# Side-chain changes in an antibody Fv against acyl carrier protein

The target is acyl carrier protein from Gammaproteobacteria, possibly a single domain of it.

Target sequence: MNDTTIIEQPTIEEIQTETKKLLAKRLSITESEVDLNKTFTGYGLDSIDAITLIGDLEDQYDIELPSTLLWDFNNINEMAEYVANNFKDLTL

Starting Fv, with VH and VL each numbered sequentially: VH: QVQLVQSGAEVKKPGSSVKVSCKSSGGTFDDNGVSWVRQAPGQGLDWMGGIIPGIDLTAYAQKFQGRVTISADIFSNTAYMELNSLTSEDTAVYFCARVLREPGSSSMDVWGQGTTVTVSS VL: QSALTQPPAVSGTPGQRVTISCSGSDSNIRLMGVNWYQQFPGTAPKLLIYSNNKRPSVVPDRFSGSKSGTSASLAISGLQSEDEAEYYCAAGDFRADVDVFGGGTQLTVL

A model of the two together, with the target as the first chain:
Amino acid sequence: MNDTTIIEQPTIEEIQTETKKLLAKRLSITESEVDLNKTFTGYGLDSIDAITLIGDLEDQYDIELPSTLLWDFNNINEMAEYVANNFKDLTL
Amino acid sequence: QVQLVQSGAEVKKPGSSVKVSCKSSGGTFDDNGVSWVRQAPGQGLDWMGGIIPGIDLTAYAQKFQGRVTISADIFSNTAYMELNSLTSEDTAVYFCARVLREPGSSSMDVWGQGTTVTVSS
Amino acid sequence: QSALTQPPAVSGTPGQRVTISCSGSDSNIRLMGVNWYQQFPGTAPKLLIYSNNKRPSVVPDRFSGSKSGTSASLAISGLQSEDEAEYYCAAGDFRADVDVFGGGTQLTVL
Repeated sequence: MNDTTIIEQPTIEEIQTETKKLLAKRLSITESEVDLNKTFTGYGLDSIDAITLIGDLEDQYDIELPSTLLWDFNNINEMAEYVANNFKDLTL
Repeated sequence: QVQLVQSGAEVKKPGSSVKVSCKSSGGTFDDNGVSWVRQAPGQGLDWMGGIIPGIDLTAYAQKFQGRVTISADIFSNTAYMELNSLTSEDTAVYFCARVLREPGSSSMDVWGQGTTVTVSS
Repeated sequence: QSALTQPPAVSGTPGQRVTISCSGSDSNIRLMGVNWYQQFPGTAPKLLIYSNNKRPSVVPDRFSGSKSGTSASLAISGLQSEDEAEYYCAAGDFRADVDVFGGGTQLTVL
């Protein structure tokens, strides 16, 4: 997906979908193989992988996500809800 | 039921290092993680850093960056905190605590008994 | 200095409701969940409140937490003598550390 002009608040579903694409790309798997409730650890991802994923989302939505948020998230759903609920505070 | 048992009290000289251990029983640190917090005599709580072994994530408080190393051994369910270049200002009780993770928040729900480290010449 | 500001002391009598405030900033309390810890002399802290207003099952419901803007509050209703302790607020800080503690509040009962 190349829609990078998002100036409106994204929905949880939109963030979930975009994160699935990014994760699938990193794991070299299909998007349908991504389970939103499976933990990052369950995919064998370490903190470097997760920080890179965060960076991709920051670029996609023009927001700032501190790396310390990894301390609080276990899966895609938790991250998507946080970003959606706090989107205005996260925009640069 | 998770319990955290820390290594015993230590007396150290300035310039040396200390390594405190924190062993978990009844649970693991893998996805929950461990934080280290110290408390100097008569002072408040001071977060030093922590580790979440399951995602290979470590974090350090800015004031301790470069002097503290936090690690974990998942096979023994033991976390470690090593503090280098000790001064008398490092005299404190050092606690480990299990991290309870929630979206946008993390808390320390189980604490070790504390390890007193005294730094004197 | 602590990024989270608490009053150094609060007092009350048995049966009263007391509150302990915690003032922070846009980079911590406003965006991050607030936790509260209770500590008796010579012991480790104990988690009292997490994620602003959630209570571990072992903690009595007379303890409650709330948050508004950059400030958080711990309320203790039906104050009892065993509540005499030091109380700390804590939160992550978007621009600094995973956890930041307040300076602590000594609660004296009678």

All structures and binding outcomes here are predictions from modelled interfaces, not measurements.

## VH G54F and VH L57F

In CDR-H2, VH G54 grazes target T41 and L45, while VH L57 rests against target L70 and W71. How does a mutant with phenylalanine at both positions compare with the starting design?

Result: It is predicted to bind more weakly, so the start remains the running best. VH F54 meets target T41, and VH F57 touches S47, T68 and W71 but not L70. VH R101 loses its hydrogen bond to the target F73 backbone. The rings may shift the fit, though neither can be blamed alone.

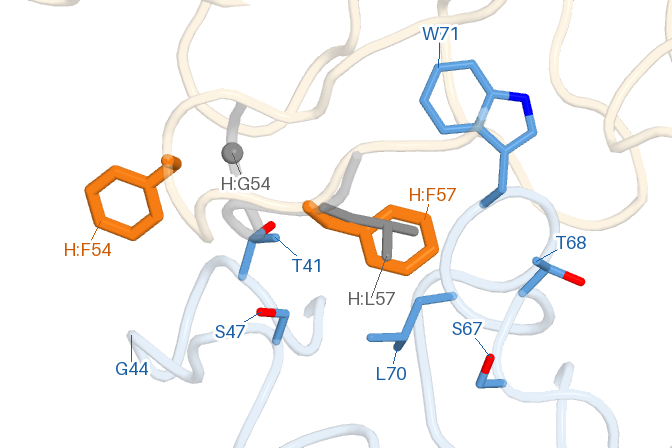
VH G54F and L57F near target T41, S47, L70 and W71, with old side chains gray, new ones orange and target residues blue. The close-ups each come from a single predicted structure, whose polar contacts are dashed; some don't hold up in repeat predictions, and the text doesn't count them.

## VH E102N

VH E102, in CDR-H3, makes only glancing contact with target D72. What happens when a neutral asparagine replaces this acid?

Result: The change is predicted to be harmless, but brings no clear gain and is not kept. VH N102 forms a backbone-to-backbone hydrogen bond with target D72, and VL D97 bonds to target S67. However, VH L57 and S106 lose contact with target W71, so gains and losses may cancel.

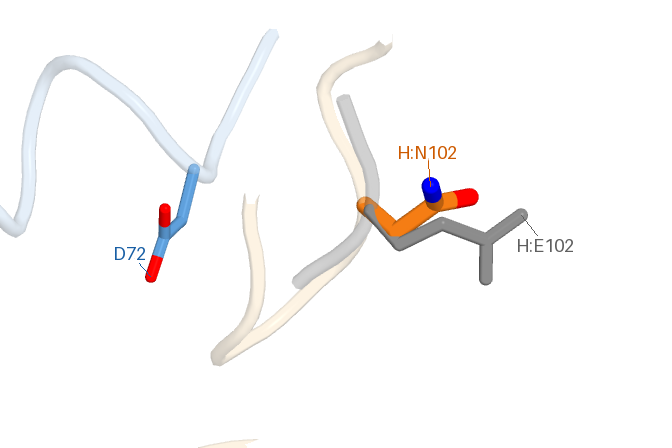
VH E102N beside target D72.

## VH G50S

VH G50, in CDR-H2, lies just within reach of target W71. How does adding serine's small side chain affect the fit?

Result: The change is predicted to weaken binding and is dropped. VH S50 touches target W71, but VH V99 loses its contact with that ring and VH S106 its hydrogen bond to it. Glycine probably leaves room that the tryptophan needs.

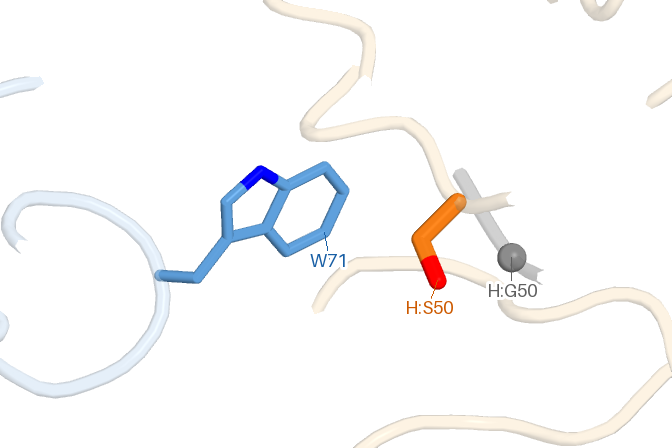
VH G50S beside target W71.

## VL R30K and VL M32R

In CDR-L1, VL R30 forms a salt bridge with target D89, and VL M32 brushes target D72 and Y82. What follows from putting lysine at 30 and arginine at 32?

Result: This mutant is predicted to bind more tightly and becomes the running best, carrying both changes forward. VL K30 keeps the bridge to D89, while VL R32 forms a new one with D72 and leans on target L69. Pairing that acid with a positive charge is a plausible cause, although the changes are not tested separately.

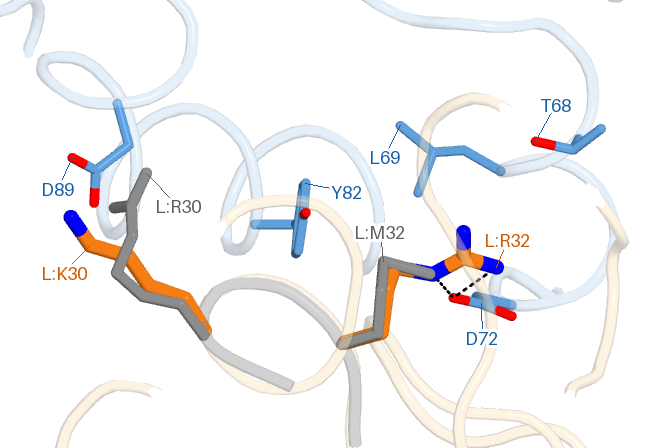
VL R30K and M32R with target L69, D72, Y82 and D89.

## VH G104Y

VH G104, in CDR-H3, sits lightly against target D72, F73 and Y82. How does a tyrosine fare among these residues?

Result: It is predicted to be harmful and is not kept. VH Y104 lies against target F73 and Y82 and hydrogen-bonds to N85. Meanwhile VH R101 loses its packing and backbone hydrogen bond with target N74, and VL R32 leaves target L69. The ring seems to win contacts at its neighbours' expense.

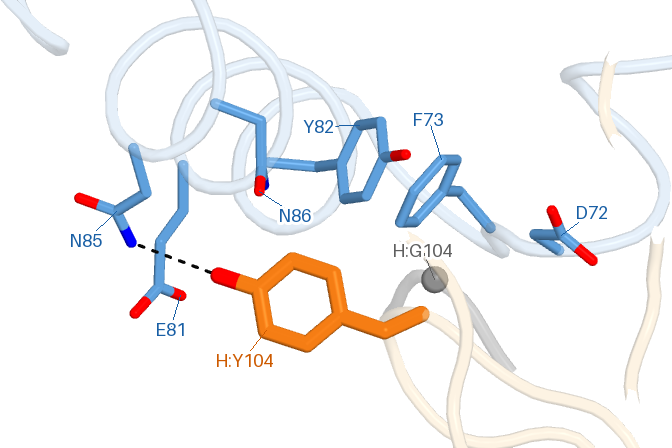
VH G104Y with target D72, F73, Y82 and N85.

## VH R101F

VH R101, in CDR-H3, lies along target W71, D72 and N74. Its side chain hydrogen-bonds to the target F73 backbone, and its own backbone bonds to N74. What does phenylalanine do here?

Result: The mutant is predicted to bind far more weakly and is discarded. It yields no reliable model of the complex, so its contacts are unknown. A phenyl ring cannot donate arginine's hydrogen bonds, which may help anchor the loop.

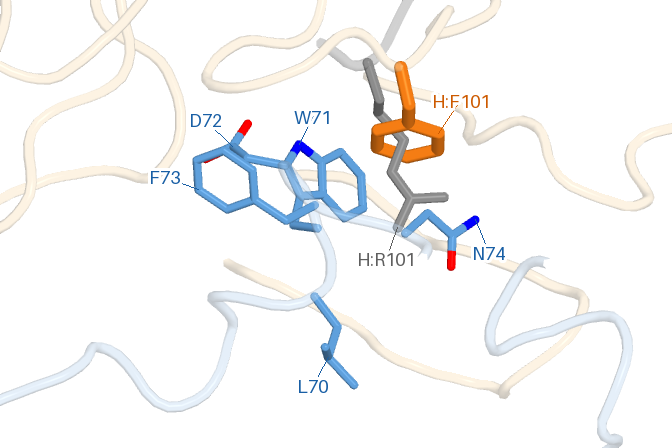
VH R101F with target W71, D72, F73 and N74.

## VH I55V

VH I55, in CDR-H2, touches target F40 and shares a backbone hydrogen bond with target S47. What is the effect of valine, one carbon smaller?

Result: The change is predicted to weaken binding sharply, and isoleucine stays. VH V55 keeps the S47 bond but meets target T41 and L45 instead of F40. VH L57 also loses target L70 and W71. Isoleucine's extra reach may position the whole loop.

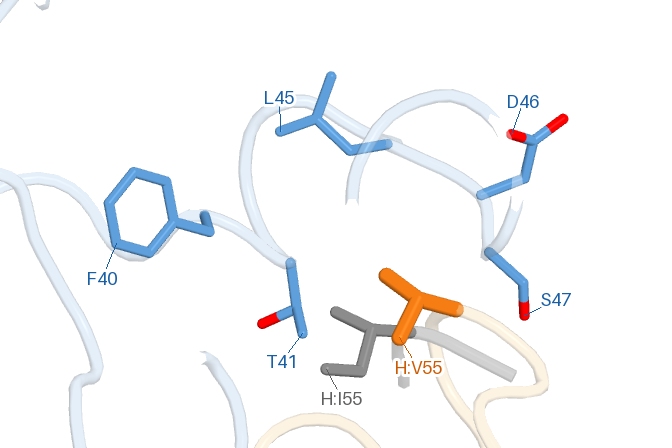
VH I55V with target F40, T41, L45 and S47.

## VL R32N

VL R32 contacts target L69 and forms a salt bridge with target D72. How does a shorter, neutral asparagine compare?

Result: It is predicted to be very harmful and is rejected. The binder has no dependable modelled position on the target. Asparagine cannot form the salt bridge, which suggests that charge and reach matter here.

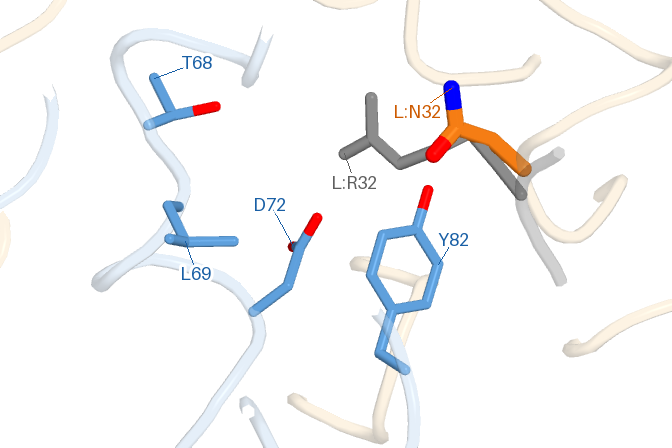
VL R32N with target L69 and D72.

## VH S106Y

In the running best, VH S106 of CDR-H3 hydrogen-bonds to target D72. What happens when its hydroxyl is carried on tyrosine's large ring instead?

Result: The mutant is predicted to bind more weakly and is set aside. VH Y106 rests against target W71 but makes no bond to D72, and VH S105 loses its backbone bond to D72 too. A small polar residue appears to suit this spot better than extra aromatic contact.

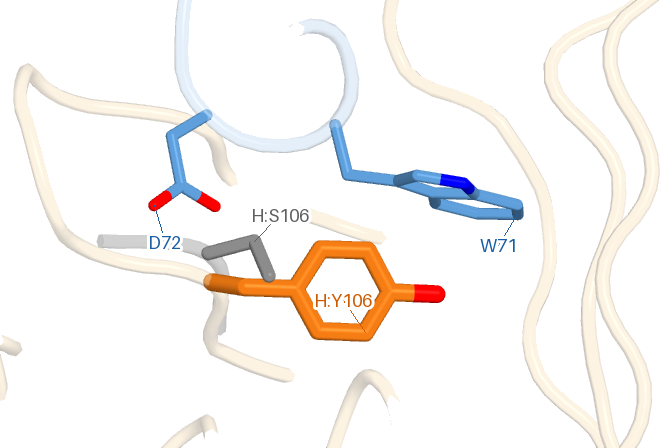
VH S106Y with target W71 and D72.

## VH A59M

VH A59, in CDR-H2, sits against target W71. How does the longer, flexible methionine perform?

Result: It is predicted to weaken binding, so alanine stays. VH M59 touches target T68 as well as W71, and VH S106 regains a hydrogen bond to W71. These gains do not explain the outcome.

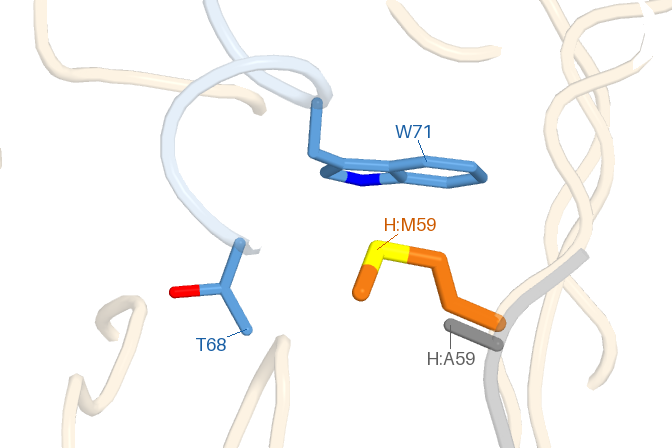
VH A59M with target T68 and W71.

## VH L57K

VH L57 now lies against target S47, L70 and W71. What does a lysine at this CDR-H2 position do?

Result: The mutant is predicted to bind much more weakly and is not kept. Modelling gives no trustworthy arrangement of the complex. Burying a charge against leucine and tryptophan is probably costly, even on an acidic target.

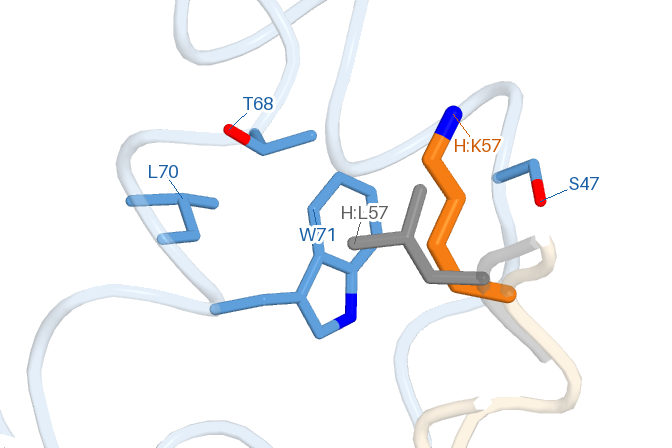
VH L57K with target S47, L70 and W71.

## VH R101L and VH S105K

In CDR-H3, VH R101 contacts the target from W71 to N74, and the VH S105 backbone hydrogen-bonds to target D72. What if leucine takes position 101 and lysine takes 105?

Result: Together they are predicted to be very harmful, and both are dropped. No convincing complex emerges. Their effects cannot be separated, but the outcome matches VH R101F and fits a need for arginine that a nearby lysine does not meet.

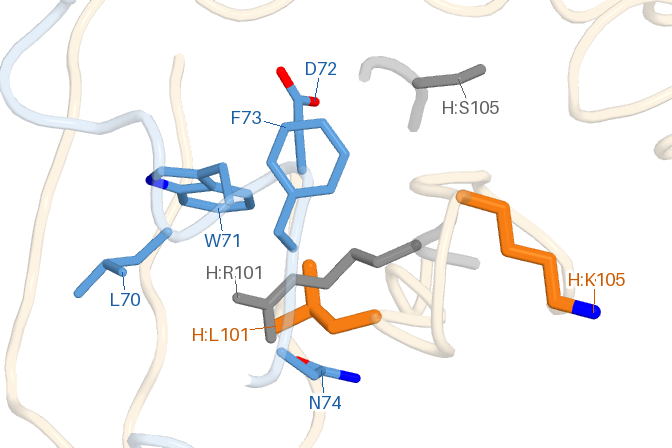
VH R101L and S105K with target W71, D72, F73 and N74.

## VL R32K

VL R32 still touches target L69 and pairs with target D72. How does lysine, with the same charge on a smaller head group, compare?

Result: The change is predicted to strengthen binding and joins the running best. VL K32 keeps the D72 salt bridge but leaves L69. In CDR-H2, VH I55 gains contact with target T41 and L70, and VH D56 with target D46, while backbone hydrogen bonds to target T41 and S47 disappear. Lysine may supply the charge while letting the Fv settle differently, though the contacts leave the cause uncertain.

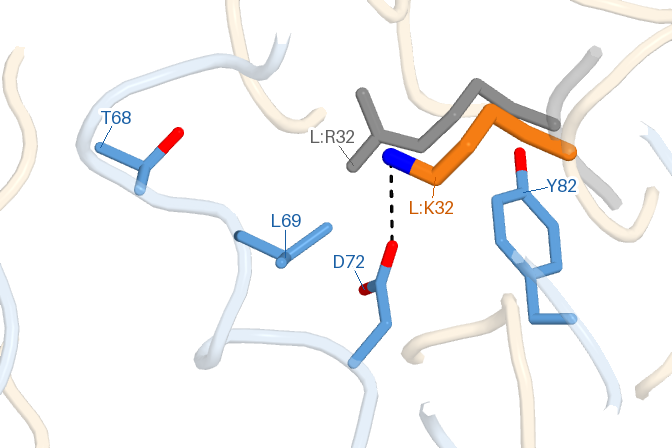
VL R32K with target L69 and D72.

## VH G104Y alongside VL K32

With VL K32 in place, VH G104 shares a backbone hydrogen bond with target D72. How does tyrosine fare in this setting?

Result: This mutant is predicted to bind far more weakly, so glycine stays. VH Y104 touches target Y82 and hydrogen-bonds to N85 and the E81 and Y82 backbone, but the D72 bond is gone. VH D56 and L57 also lose contacts. Both tyrosine mutants suggest that glycine's small size or flexibility lets CDR-H3 sit close to the target.

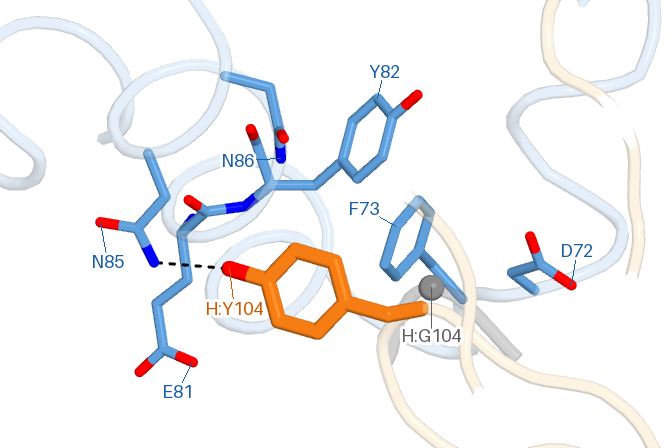
VH G104Y with target D72, E81, Y82 and N85.

## VH G33I

VH G33, in CDR-H1, has no consistent contact with the target. What comes of placing a branched, hydrophobic isoleucine there?

Result: The change is predicted to be harmful and is not carried forward. VH I33 reaches target W71, and VH D31 gains target T39. However, VH I55 loses target F40 and L70, and VH D56 loses target D46. Added bulk beside W71 may push CDR-H2 out of place.

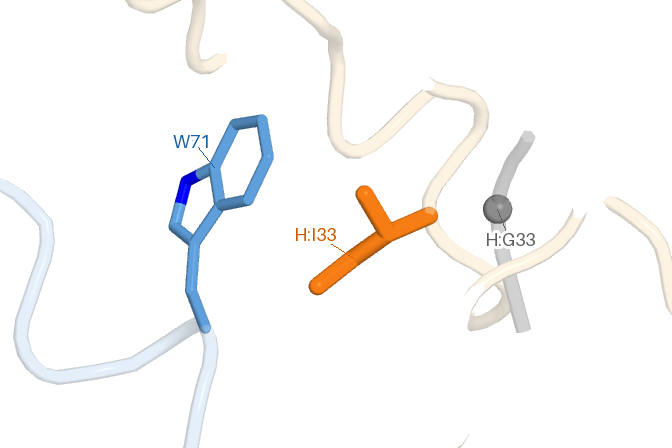
VH G33I beside target W71.

## VL L31P

VL L31, in CDR-L1, rests on target N86 and D89, and its backbone hydrogen-bonds to target Y82. What is the effect of proline?

Result: It is predicted to weaken binding greatly, and leucine is retained. VL P31 only skims those target residues, and the hydrogen bond is lost. Proline lacks a backbone NH and leucine's reach, and it may also bend the loop carrying VL K30 and K32.

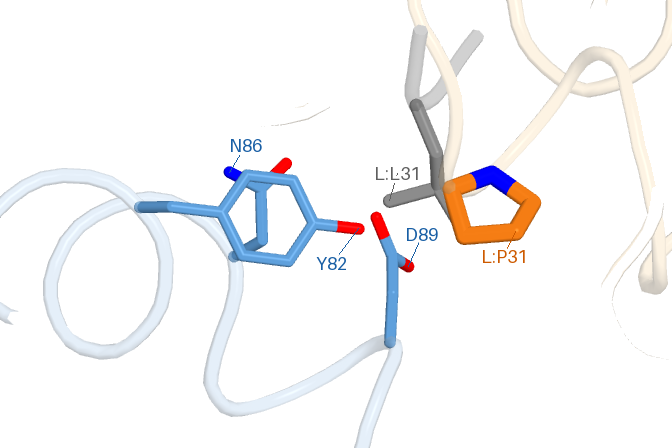
VL L31P with target Y82, N86 and D89.

## VH I52L and VH S105Q

VH I52, in CDR-H2, contacts target W71, while VH S105 now only grazes target D72. How do leucine at 52 and glutamine at 105 compare?

Result: The mutant is predicted to bind more weakly, and neither change is kept. VH L52 still meets W71, and VH Q105 finds no lasting partner. VH D56 loses its packing against target D46 and S47, and VH L57 loses target T68. Altered branching at 52 could shift CDR-H2, but either change may be responsible.

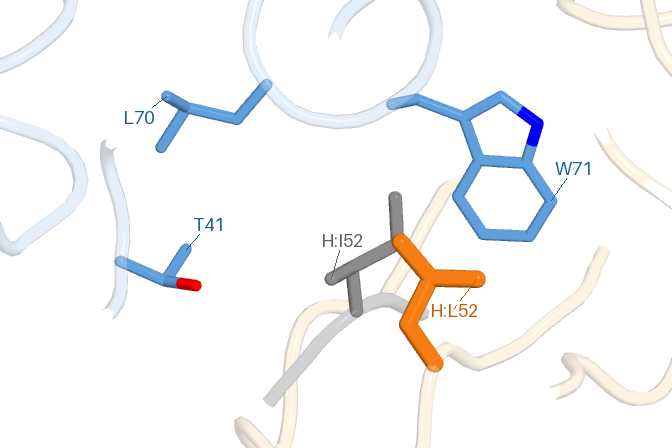
VH I52L with target T41, L70 and W71.

## VH D30Y

VH D30, in CDR-H1, makes only slight contact with target T41. What happens when tyrosine replaces this acid?

Result: The change is predicted to be helpful and enters the running best. VH Y30 lies against T41, with no other contacts gained or lost. The ring probably adds contact without crowding, and removing a negative charge may also suit this acidic target.

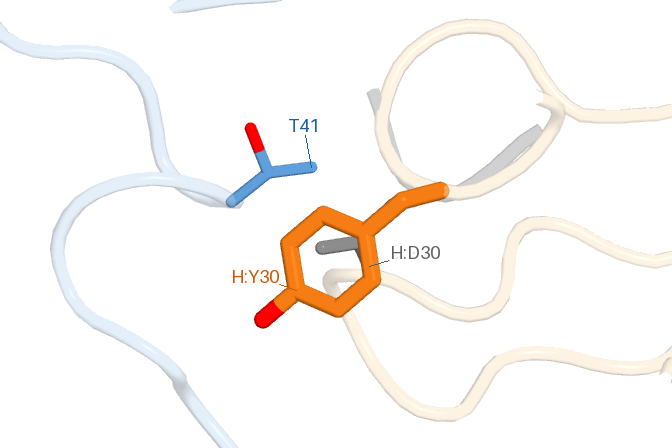
VH D30Y beside target T41.

## What this target wants from a binder

The best design overall differs from the start by VH D30Y, VL R30K and VL M32K. It is predicted to bind far more tightly, with a confidently modelled interface.

Final sequence: VH: QVQLVQSGAEVKKPGSSVKVSCKSSGGTFYDNGVSWVRQAPGQGLDWMGGIIPGIDLTAYAQKFQGRVTISADIFSNTAYMELNSLTSEDTAVYFCARVLREPGSSSMDVWGQGTTVTVSS VL: QSALTQPPAVSGTPGQRVTISCSGSDSNIKLKGVNWYQQFPGTAPKLLIYSNNKRPSVVPDRFSGSKSGTSASLAISGLQSEDEAEYYCAAGDFRADVDVFGGGTQLTVL

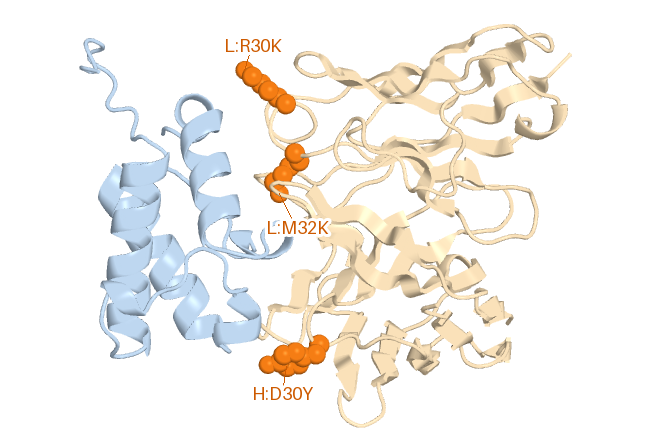
The whole final complex, with the target pale blue, the binder pale orange and side chains that differ from the start as orange spheres.

The predictions favor a close, mostly hydrophobic fit around target W71, supplied by VH I52, L57 and A59 and VL V98. Glycines at VH 33 and 50 appear to leave useful room there. Nearby, VH I55 reaches target F40, T41 and L70, and VH D56 hydrogen-bonds to S47. Target T41 accepts a ring from VH Y30 and a hydrogen bond from VH D31.

Along target W71 to N74, they favor arginine at VH 101, glycine at VH 104 and a small hydrogen-bonding serine at VH 106. In CDR-L1, they favor positive charges facing target D72 and D89, with lysine preferred to arginine at VL 32 and leucine at VL 31 reaching the Y82 to D89 helix. VH P103 against target F73 and E78, and VL F94 against target L65, P66 and L90, also contribute contacts but are never varied.

The predictions argue against extra bulk around target W71 or at VH 104, lysine at VH 57, shortening VH I55, proline at VL 31, and removing the charge at VH 101 or VL 32. Here a new contact tends to improve predicted binding only when the surrounding fit survives.